The target is chorismate mutase from Streptomyces.

Target sequence: MSERPASAHRAAAGEDPARHGARLHELDGDIIRLIQRRVREDRLLQDARRAAGAARTDLAGENAVLRRYQETLGPAGAQLALLLIGLTRHRDQAPGGRQEQPSHEP

Starting minibinder sequence: MLTREEALENLEDTLEFLELVKNVDGNYEFAKERYEFAKEFLEILKESGDPNYEWFKKRISEAFREIERRYLRRNR

Here is the predicted structure of the unmutated complex.
């Protein structure tokens, strides 16, 4: 009968803030990549729904996303979900020609 | 073409949406769009003679107006 030695827990006081920073930086890259994939998949879904004759956004599906994020992350989760939905549905379809003109005229 | 039952489901979903986002920053543009969609669902109920028409119209209008008031106050 051999006993396993304790190990990684003793290094908690030795963990360098830079290592935590590097892990966070890596996580942010993964999050961005997943958001980009979500945008592509959402657009494919919207295209498929349009082709099938669905005229409106799937409201039940949006509520499920909002509910899931809110239940997991609290009120900030609902804000995040709205931003994600907006990345694919409202901002790309803003009315054309609404660029801010910097001055009077050319 | 939406049936009466599909319109009812969409109106229930609209109320849930407005509740889920009522305190979320940036909600106005989404809430306004959903309110405009709800008018189509409400018309289906009205034309069908569904007794829930006035109830949904009132509840959805109240929920949207609260979001709109907060938005207008912030943009004064």
């Amino acid at each position: 009968m051999s006993e396993r030695p304790a190990s990684a827990h003793r290094a908690a006081a030795g963990e360098d803030p830079a290592r935590h920073g590097a892990r966070l930086h890596e996580l942010d890259g993964d999050i961005i990549r997943l958001i980009q994939r979500r945008v592509r998949e959402d657009r494919l879904l919207q295209d498929a729904r349009r082709a099938a004759g669905a005229a409106r956004t799937d409201l039940a599906g949006e509520n499920a996303v909002l509910r899931r994020y809110q239940e997991t992350l609290g009120p900030a989760g609902a804000q995040l979900a709205l931003l994600l939905i907006g990345l694919t549905r409202h901002r790309d379809q803003a009315p054309g020609g609404r660029q801010e003109q910097p001055s009077h005229e050319p | 073409m939406l049936t009466r039952e599909e319109a009812l489901e969409n109106l229930e979903d609209t109320l849930e949406f407005l509740e889920l986002v009522k305190n979320v920053d940036g909600n106005y543009e989404f809430a306004k769009e959903r309110y405009e969609f709800a008018k189509e669902f409400l018309e289906i109920l009205k034309e069908s003679g569904d007794p829930n028409y006035e109830w949904f119209k009132k509840r959805i209008s109240e929920a949207f107006r609260e979001i709109e008031r907060r938005y207008l106050r912030r943009n004064r």

All structures and changes in binding described here are computed predictions, not measurements.

## Candidate 1: Glu16Ala and Phe41Ile

Glu16, on the binder's first helix, packs against target Asn63 and forms a salt bridge with target Arg67. Phe41, on its second helix, has no steady contact. With both replaced, predicted affinity is lower, and the starting design remains the current lead.

Ala16 only grazes the old partners and Ile41 finds none, although binder Phe37 picks up target Leu59. The lost salt bridge is the likely cost, but the two substitutions are not separated.

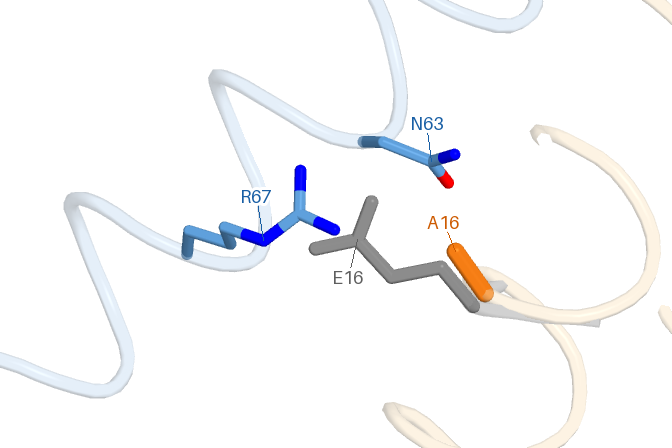
Glu16Ala beside target Asn63 and Arg67, with the old side chain gray, the new one orange and target residues blue. Dashes in these pictures mark polar contacts in a single prediction; only those that persist from model to model count as bonds in the text.

## Candidate 2: Glu16Tyr

Here the glutamate that pairs with target Arg67 becomes an aromatic residue, with no other change. The result is a poorer predicted binder.

Tyr16 still rests on target Asn63, but it cannot form the salt bridge, and binder Leu20 loses its own contact with Asn63. This suggests that packing does not make up for the negative charge.

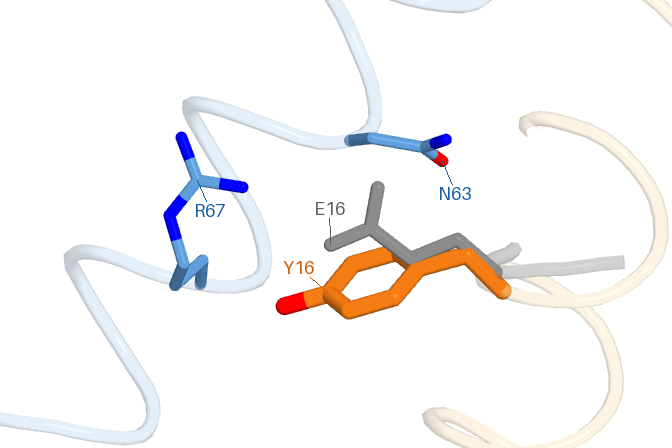
Glu16Tyr with target Asn63 and Arg67.

## Candidate 3: Phe30Leu and Leu72Glu

Phe30, on the binder's second helix, lies against target Leu82, Ile85 and Gly86, while Leu72, on the third, makes no steady contact. The pair is predicted to destabilize the complex.

Leu30 merely brushes target Leu82 and Arg89, and Glu72 stays off the interface. Leucine probably covers this patch less well than a broad ring, though a cost from Glu72 cannot be excluded.

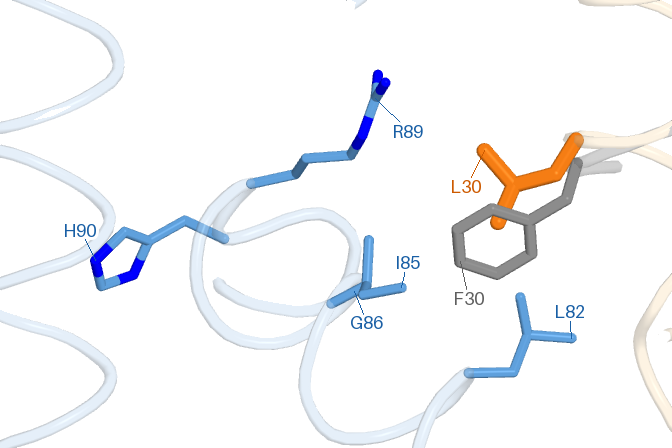
Phe30Leu with target Leu82, Ile85, Gly86, Arg89 and His90.

## Candidate 4: Val24Gln

Val24 sits in the loop after the binder's first helix and touches target Ala78, Gln79 and Leu82. Glutamine here lowers predicted affinity.

Gln24 keeps the same partners. Binder Asp25 gains a backbone hydrogen bond to target Gln79, while binder Phe37 leaves target Arg56. The contacts offer no clear explanation, but a polar amide may suit this partly hydrophobic spot less than valine.

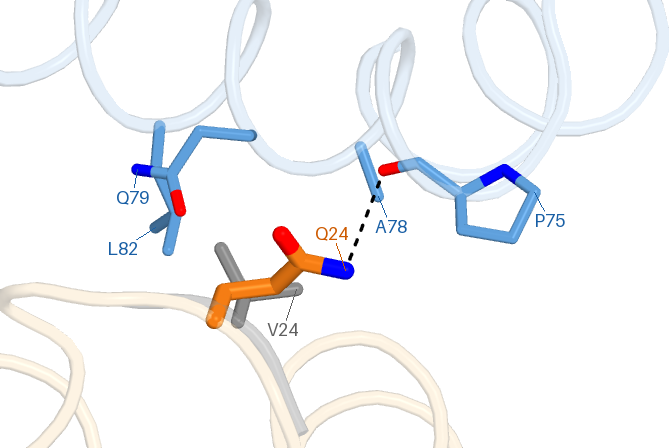
Val24Gln with target Pro75, Ala78, Gln79 and Leu82.

## Candidate 5: Glu16Lys and Glu33Lys

Two binder charges are reversed: Glu16, the partner of target Arg67, and Glu33, which has no steady contact on the second helix. Predicted affinity is much lower.

The binder cannot be placed reliably, so there are no new contacts to read. Repulsion between Lys16 and Arg67 is plausible, and Lys33 adds more positive charge near an arginine-rich target surface.

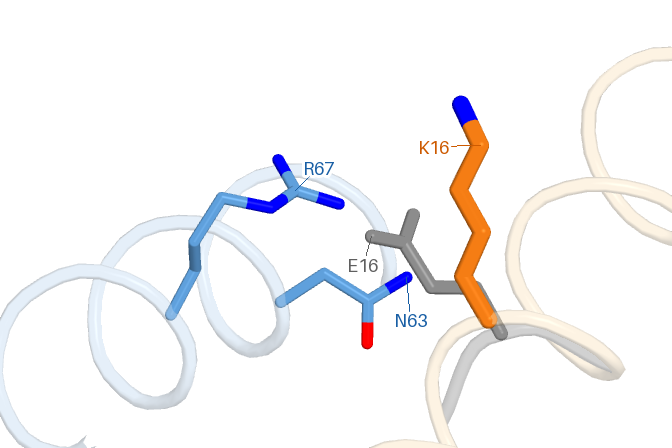
Glu16Lys with target Asn63 and Arg67.

## Candidate 6: Leu20Lys

Leu20, a turn along the binder helix from Glu16, nestles against target Asn63, Leu66 and Arg67. Swapping it for lysine is predicted to destabilize the complex severely.

Again, no dependable binding mode emerges. Lysine would put a charge against hydrophobic Leu66 and close to positive Arg67, and either could be costly.

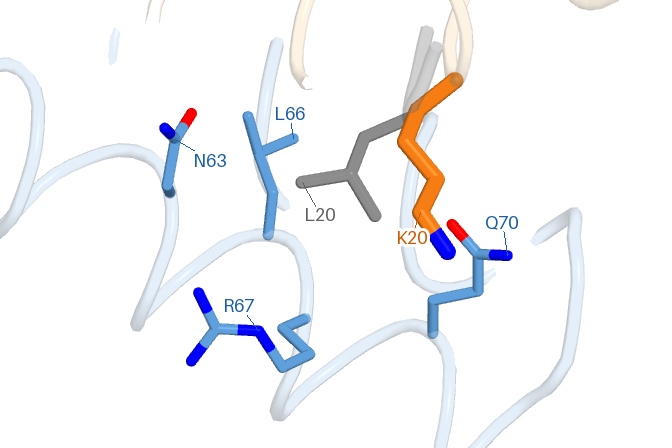
Leu20Lys laid onto the earlier design's pose, with target Asn63, Leu66, Arg67 and Gln70.

## Candidate 7: Glu16Lys and Phe41Ile

Lysine again replaces the glutamate facing target Asn63 and Arg67, this time with isoleucine at the noncontacting position 41. This is a far poorer predicted binder.

Lys16 hardly reaches either target residue, Ile41 makes no steady contact, and binder Phe37 loses target Arg56. Candidate 1 has the same Ile41 and a smaller drop, which suggests that reversing the charge at position 16 costs more than removing it.

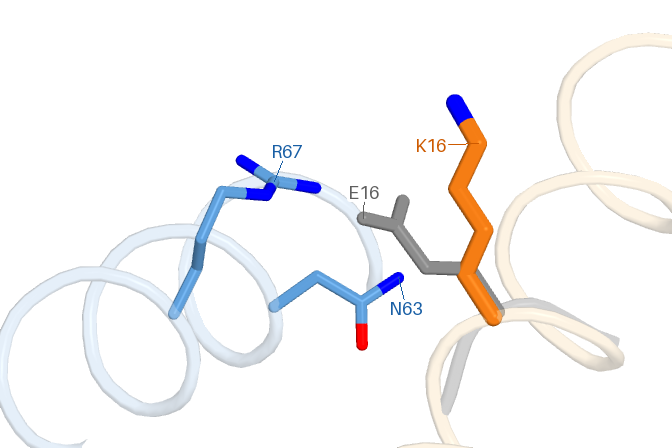
Glu16Lys near target Asn63 and Arg67.

## Candidate 8: Glu16Thr and Phe37Tyr

Threonine replaces the salt-bridging Glu16, and tyrosine replaces Phe37, which leans on target Arg56 from the binder's second helix. Predicted affinity comes out lower, so the starting design is still the current lead.

Thr16 retains only target Asn63, and Tyr37 has no steady partner. Each position gives up an arginine contact, so either could be responsible.

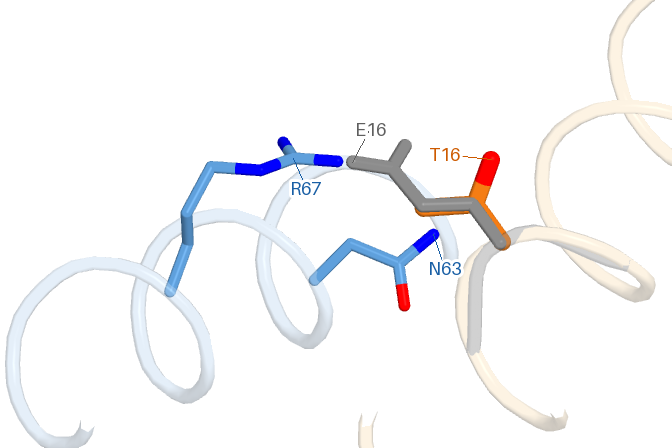
Glu16Thr with target Asn63 and Arg67, the old binder laid onto the new pose.

## Candidate 9: Phe41Asp

Binder Phe41, which has no steady hold on the target, becomes a small acidic residue. This is predicted to stabilize the complex, and the candidate becomes the current lead.

Asp41 forms a salt bridge with Arg56 in a target loop, the likeliest source of the gain. Binder Arg34 also gains hydrogen bonds to target Asn63 and the backbone of target Leu59, and no longer sits close to the like-charged target Arg89. Binder Asp25 adds a backbone hydrogen bond to target Gln79.

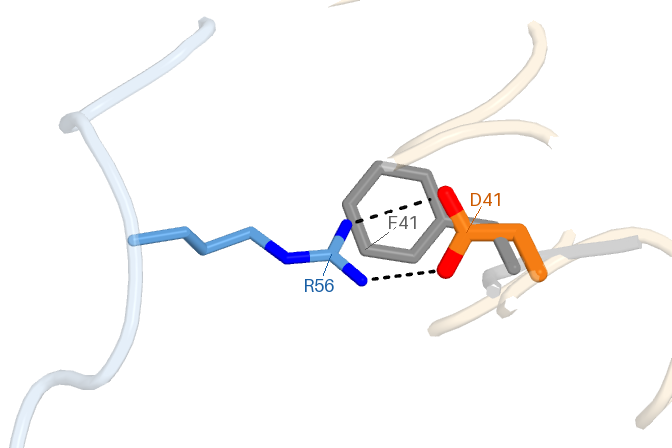
Phe41Asp with target Arg56.

## Candidate 10: Phe37Trp and Tyr71His

In the current lead, Phe37 packs against target Arg56 and Leu59, and Tyr71 on the third helix has no steady contact. Predicted affinity is higher with these substitutions, and both are carried forward alongside Asp41.

Trp37 spans target Arg56, Thr57 and Leu59 and makes a backbone hydrogen bond to Arg56. Binder Leu20 picks up target Leu66, while binder Arg34 loses its new hydrogen bonds. The larger ring plausibly fits the target loop better, but its effect is not isolated from that of His71, which stays off the interface.

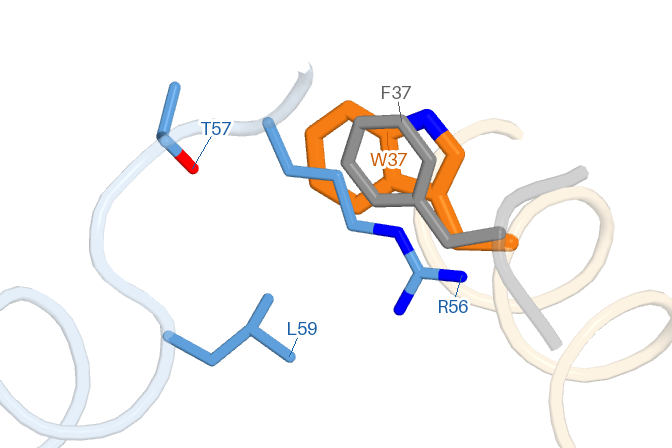
Phe37Trp with target Arg56, Thr57 and Leu59.

## Candidate 11: Asp13Leu

Asp13, on the binder's first helix, packs against target Leu59 and Ala60 and has a backbone hydrogen bond to target Asn63. Leucine makes a better predicted binder and joins the current lead.

Leu13 keeps all these contacts, so the gain probably comes from putting a hydrocarbon against nonpolar neighbors, where a carboxylate would shed water with little in return. Binder Arg34 recovers its hydrogen bonds, although binder Phe17 loses target Leu82 and binder Leu20 loses Asn63.

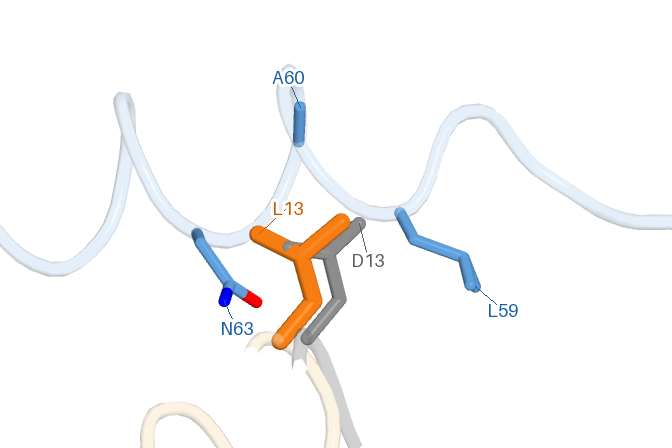
Asp13Leu with target Leu59, Ala60 and Asn63.

## Candidate 12: Glu16Met

Glu16 now hydrogen-bonds to target Asn63 as well as packing on it and pairing with target Arg67. With methionine in its place, predicted affinity falls sharply.

The modelled placement is too uncertain to interpret. Methionine has a similar reach but no charge, which again points to the importance of the carboxylate.

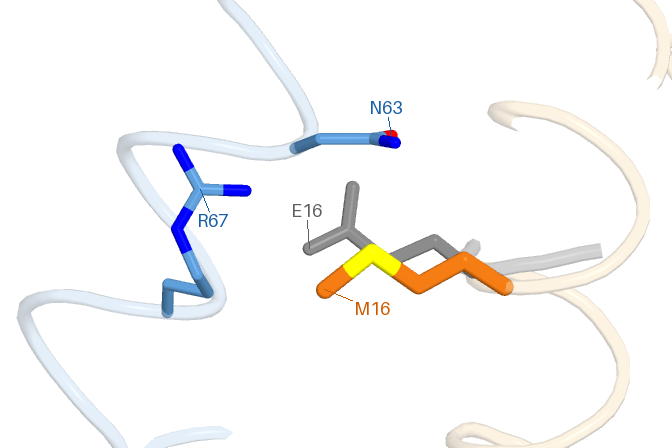
Glu16Met laid onto the earlier design's pose, with target Asn63 and Arg67.

## Candidate 13: Val21Asp

Val21, late in the binder's first helix, touches target Leu66 and Leu82. Aspartate here is predicted to destabilize the complex greatly.

Asp21 only skims Leu82, and binder Val24 loses that leucine, though binder Phe17 regains it. The likely problem mirrors position 13: a carboxylate is a poor match for nonpolar neighbors.

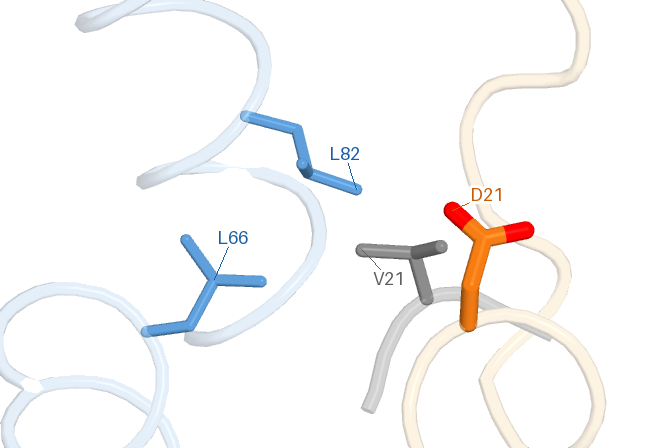
Val21Asp with target Leu66 and Leu82.

## Candidate 14: Phe17Ile and Glu33Ala

In the current lead, Phe17 on the first helix rests on target Leu66, and Glu33 has acquired a salt bridge with target Arg89. Replacing both gives a much poorer predicted binder.

Ile17 touches target Leu59, Asn63 and Leu66, so wider contact is no guarantee of higher predicted affinity. Ala33 has no partner, binder Phe30 shifts from target Gly86 and Arg89 to Glu62, and binder Leu13 loses its backbone hydrogen bond. The missing salt bridge, the altered packing or both could be to blame.

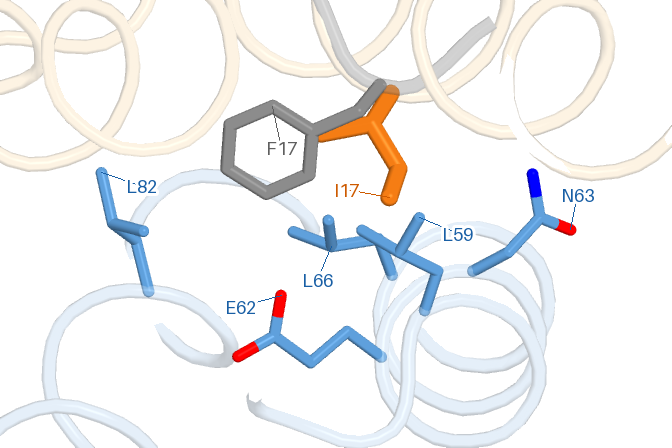
Phe17Ile with target Leu59, Glu62, Asn63, Leu66 and Leu82.

## Candidate 15: Glu40Phe

Binder Glu40, next to Asp41, also forms a salt bridge with target Arg56 in the current lead. Predicted affinity is lower with phenylalanine.

Phe40 finds no steady contact, and binder Trp37 loses its backbone hydrogen bond to Arg56. As at position 41, an acid appears to serve this arginine better than a phenyl ring does.

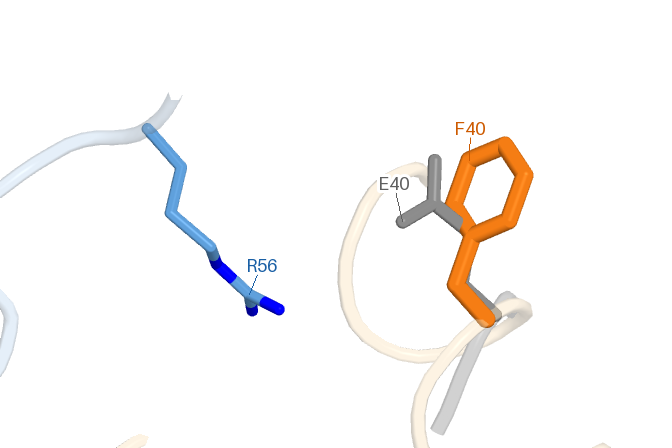
Glu40Phe with target Arg56.

## Candidate 16: Glu16Trp

The largest side chain replaces the glutamate that engages target Asn63 and Arg67. Predicted affinity is far lower, and the current lead stands.

Trp16 packs against target Asn63, Leu66 and Arg67, but the hydrogen bond and salt bridge are gone. Binder Val21 loses both of its target leucines, and binder Val24 loses target Ala78. Besides removing the charge, the bulky ring seems to disturb the neighboring packing.

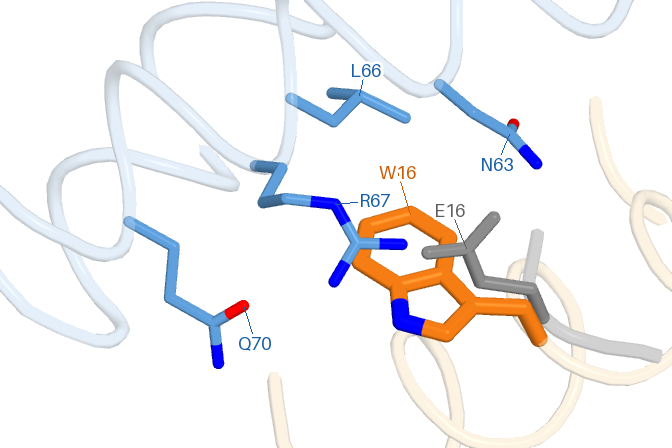
Glu16Trp with target Asn63, Leu66, Arg67 and Gln70.

## What the predictions favor

The best design is candidate 11, carrying Asp13Leu, Phe37Trp, Phe41Asp and Tyr71His. Its predicted affinity is much higher than that of the starting design, and its interface is modelled with confidence.

Final sequence: MLTREEALENLELTLEFLELVKNVDGNYEFAKERYEWAKEDLEILKESGDPNYEWFKKRISEAFREIERRHLRRNR

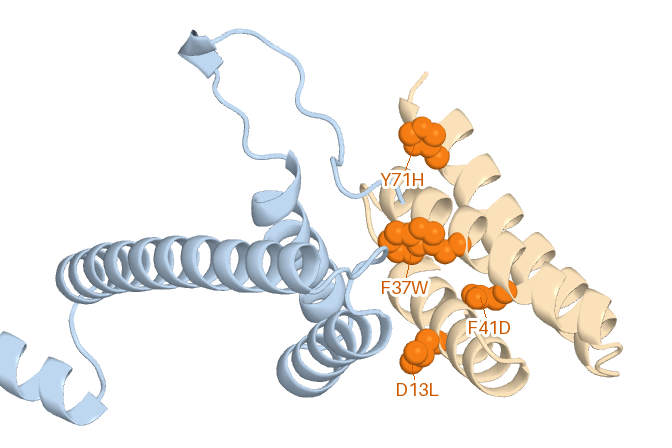
The final complex, with the target pale blue, the binder pale orange and the side chains that differ from the start as orange spheres.

The predictions favor nonpolar side chains over the target's hydrophobic surface. Binder Leu13 covers target Leu59 and Ala60, while binder Phe17, Leu20, Val21, Val24 and Phe30 gather around target Leu66 and Leu82. Binder Trp37 lies along the target's Arg56 loop. Support for the aromatic residues comes only from paired substitutions, so it is less direct.

The target's arginines call for acids. Binder Glu16 pairs with Arg67, and every candidate that replaces it has lower predicted affinity. Binder Glu40 and Asp41 engage Arg56, and binder Glu33 meets Arg89. The target's Glu62 takes the opposite charge from binder Arg34, a position left untested.

On these predictions, avoid charged or polar residues in the hydrophobic patch, lysine facing Arg67, and trading a salt bridge for extra bulk.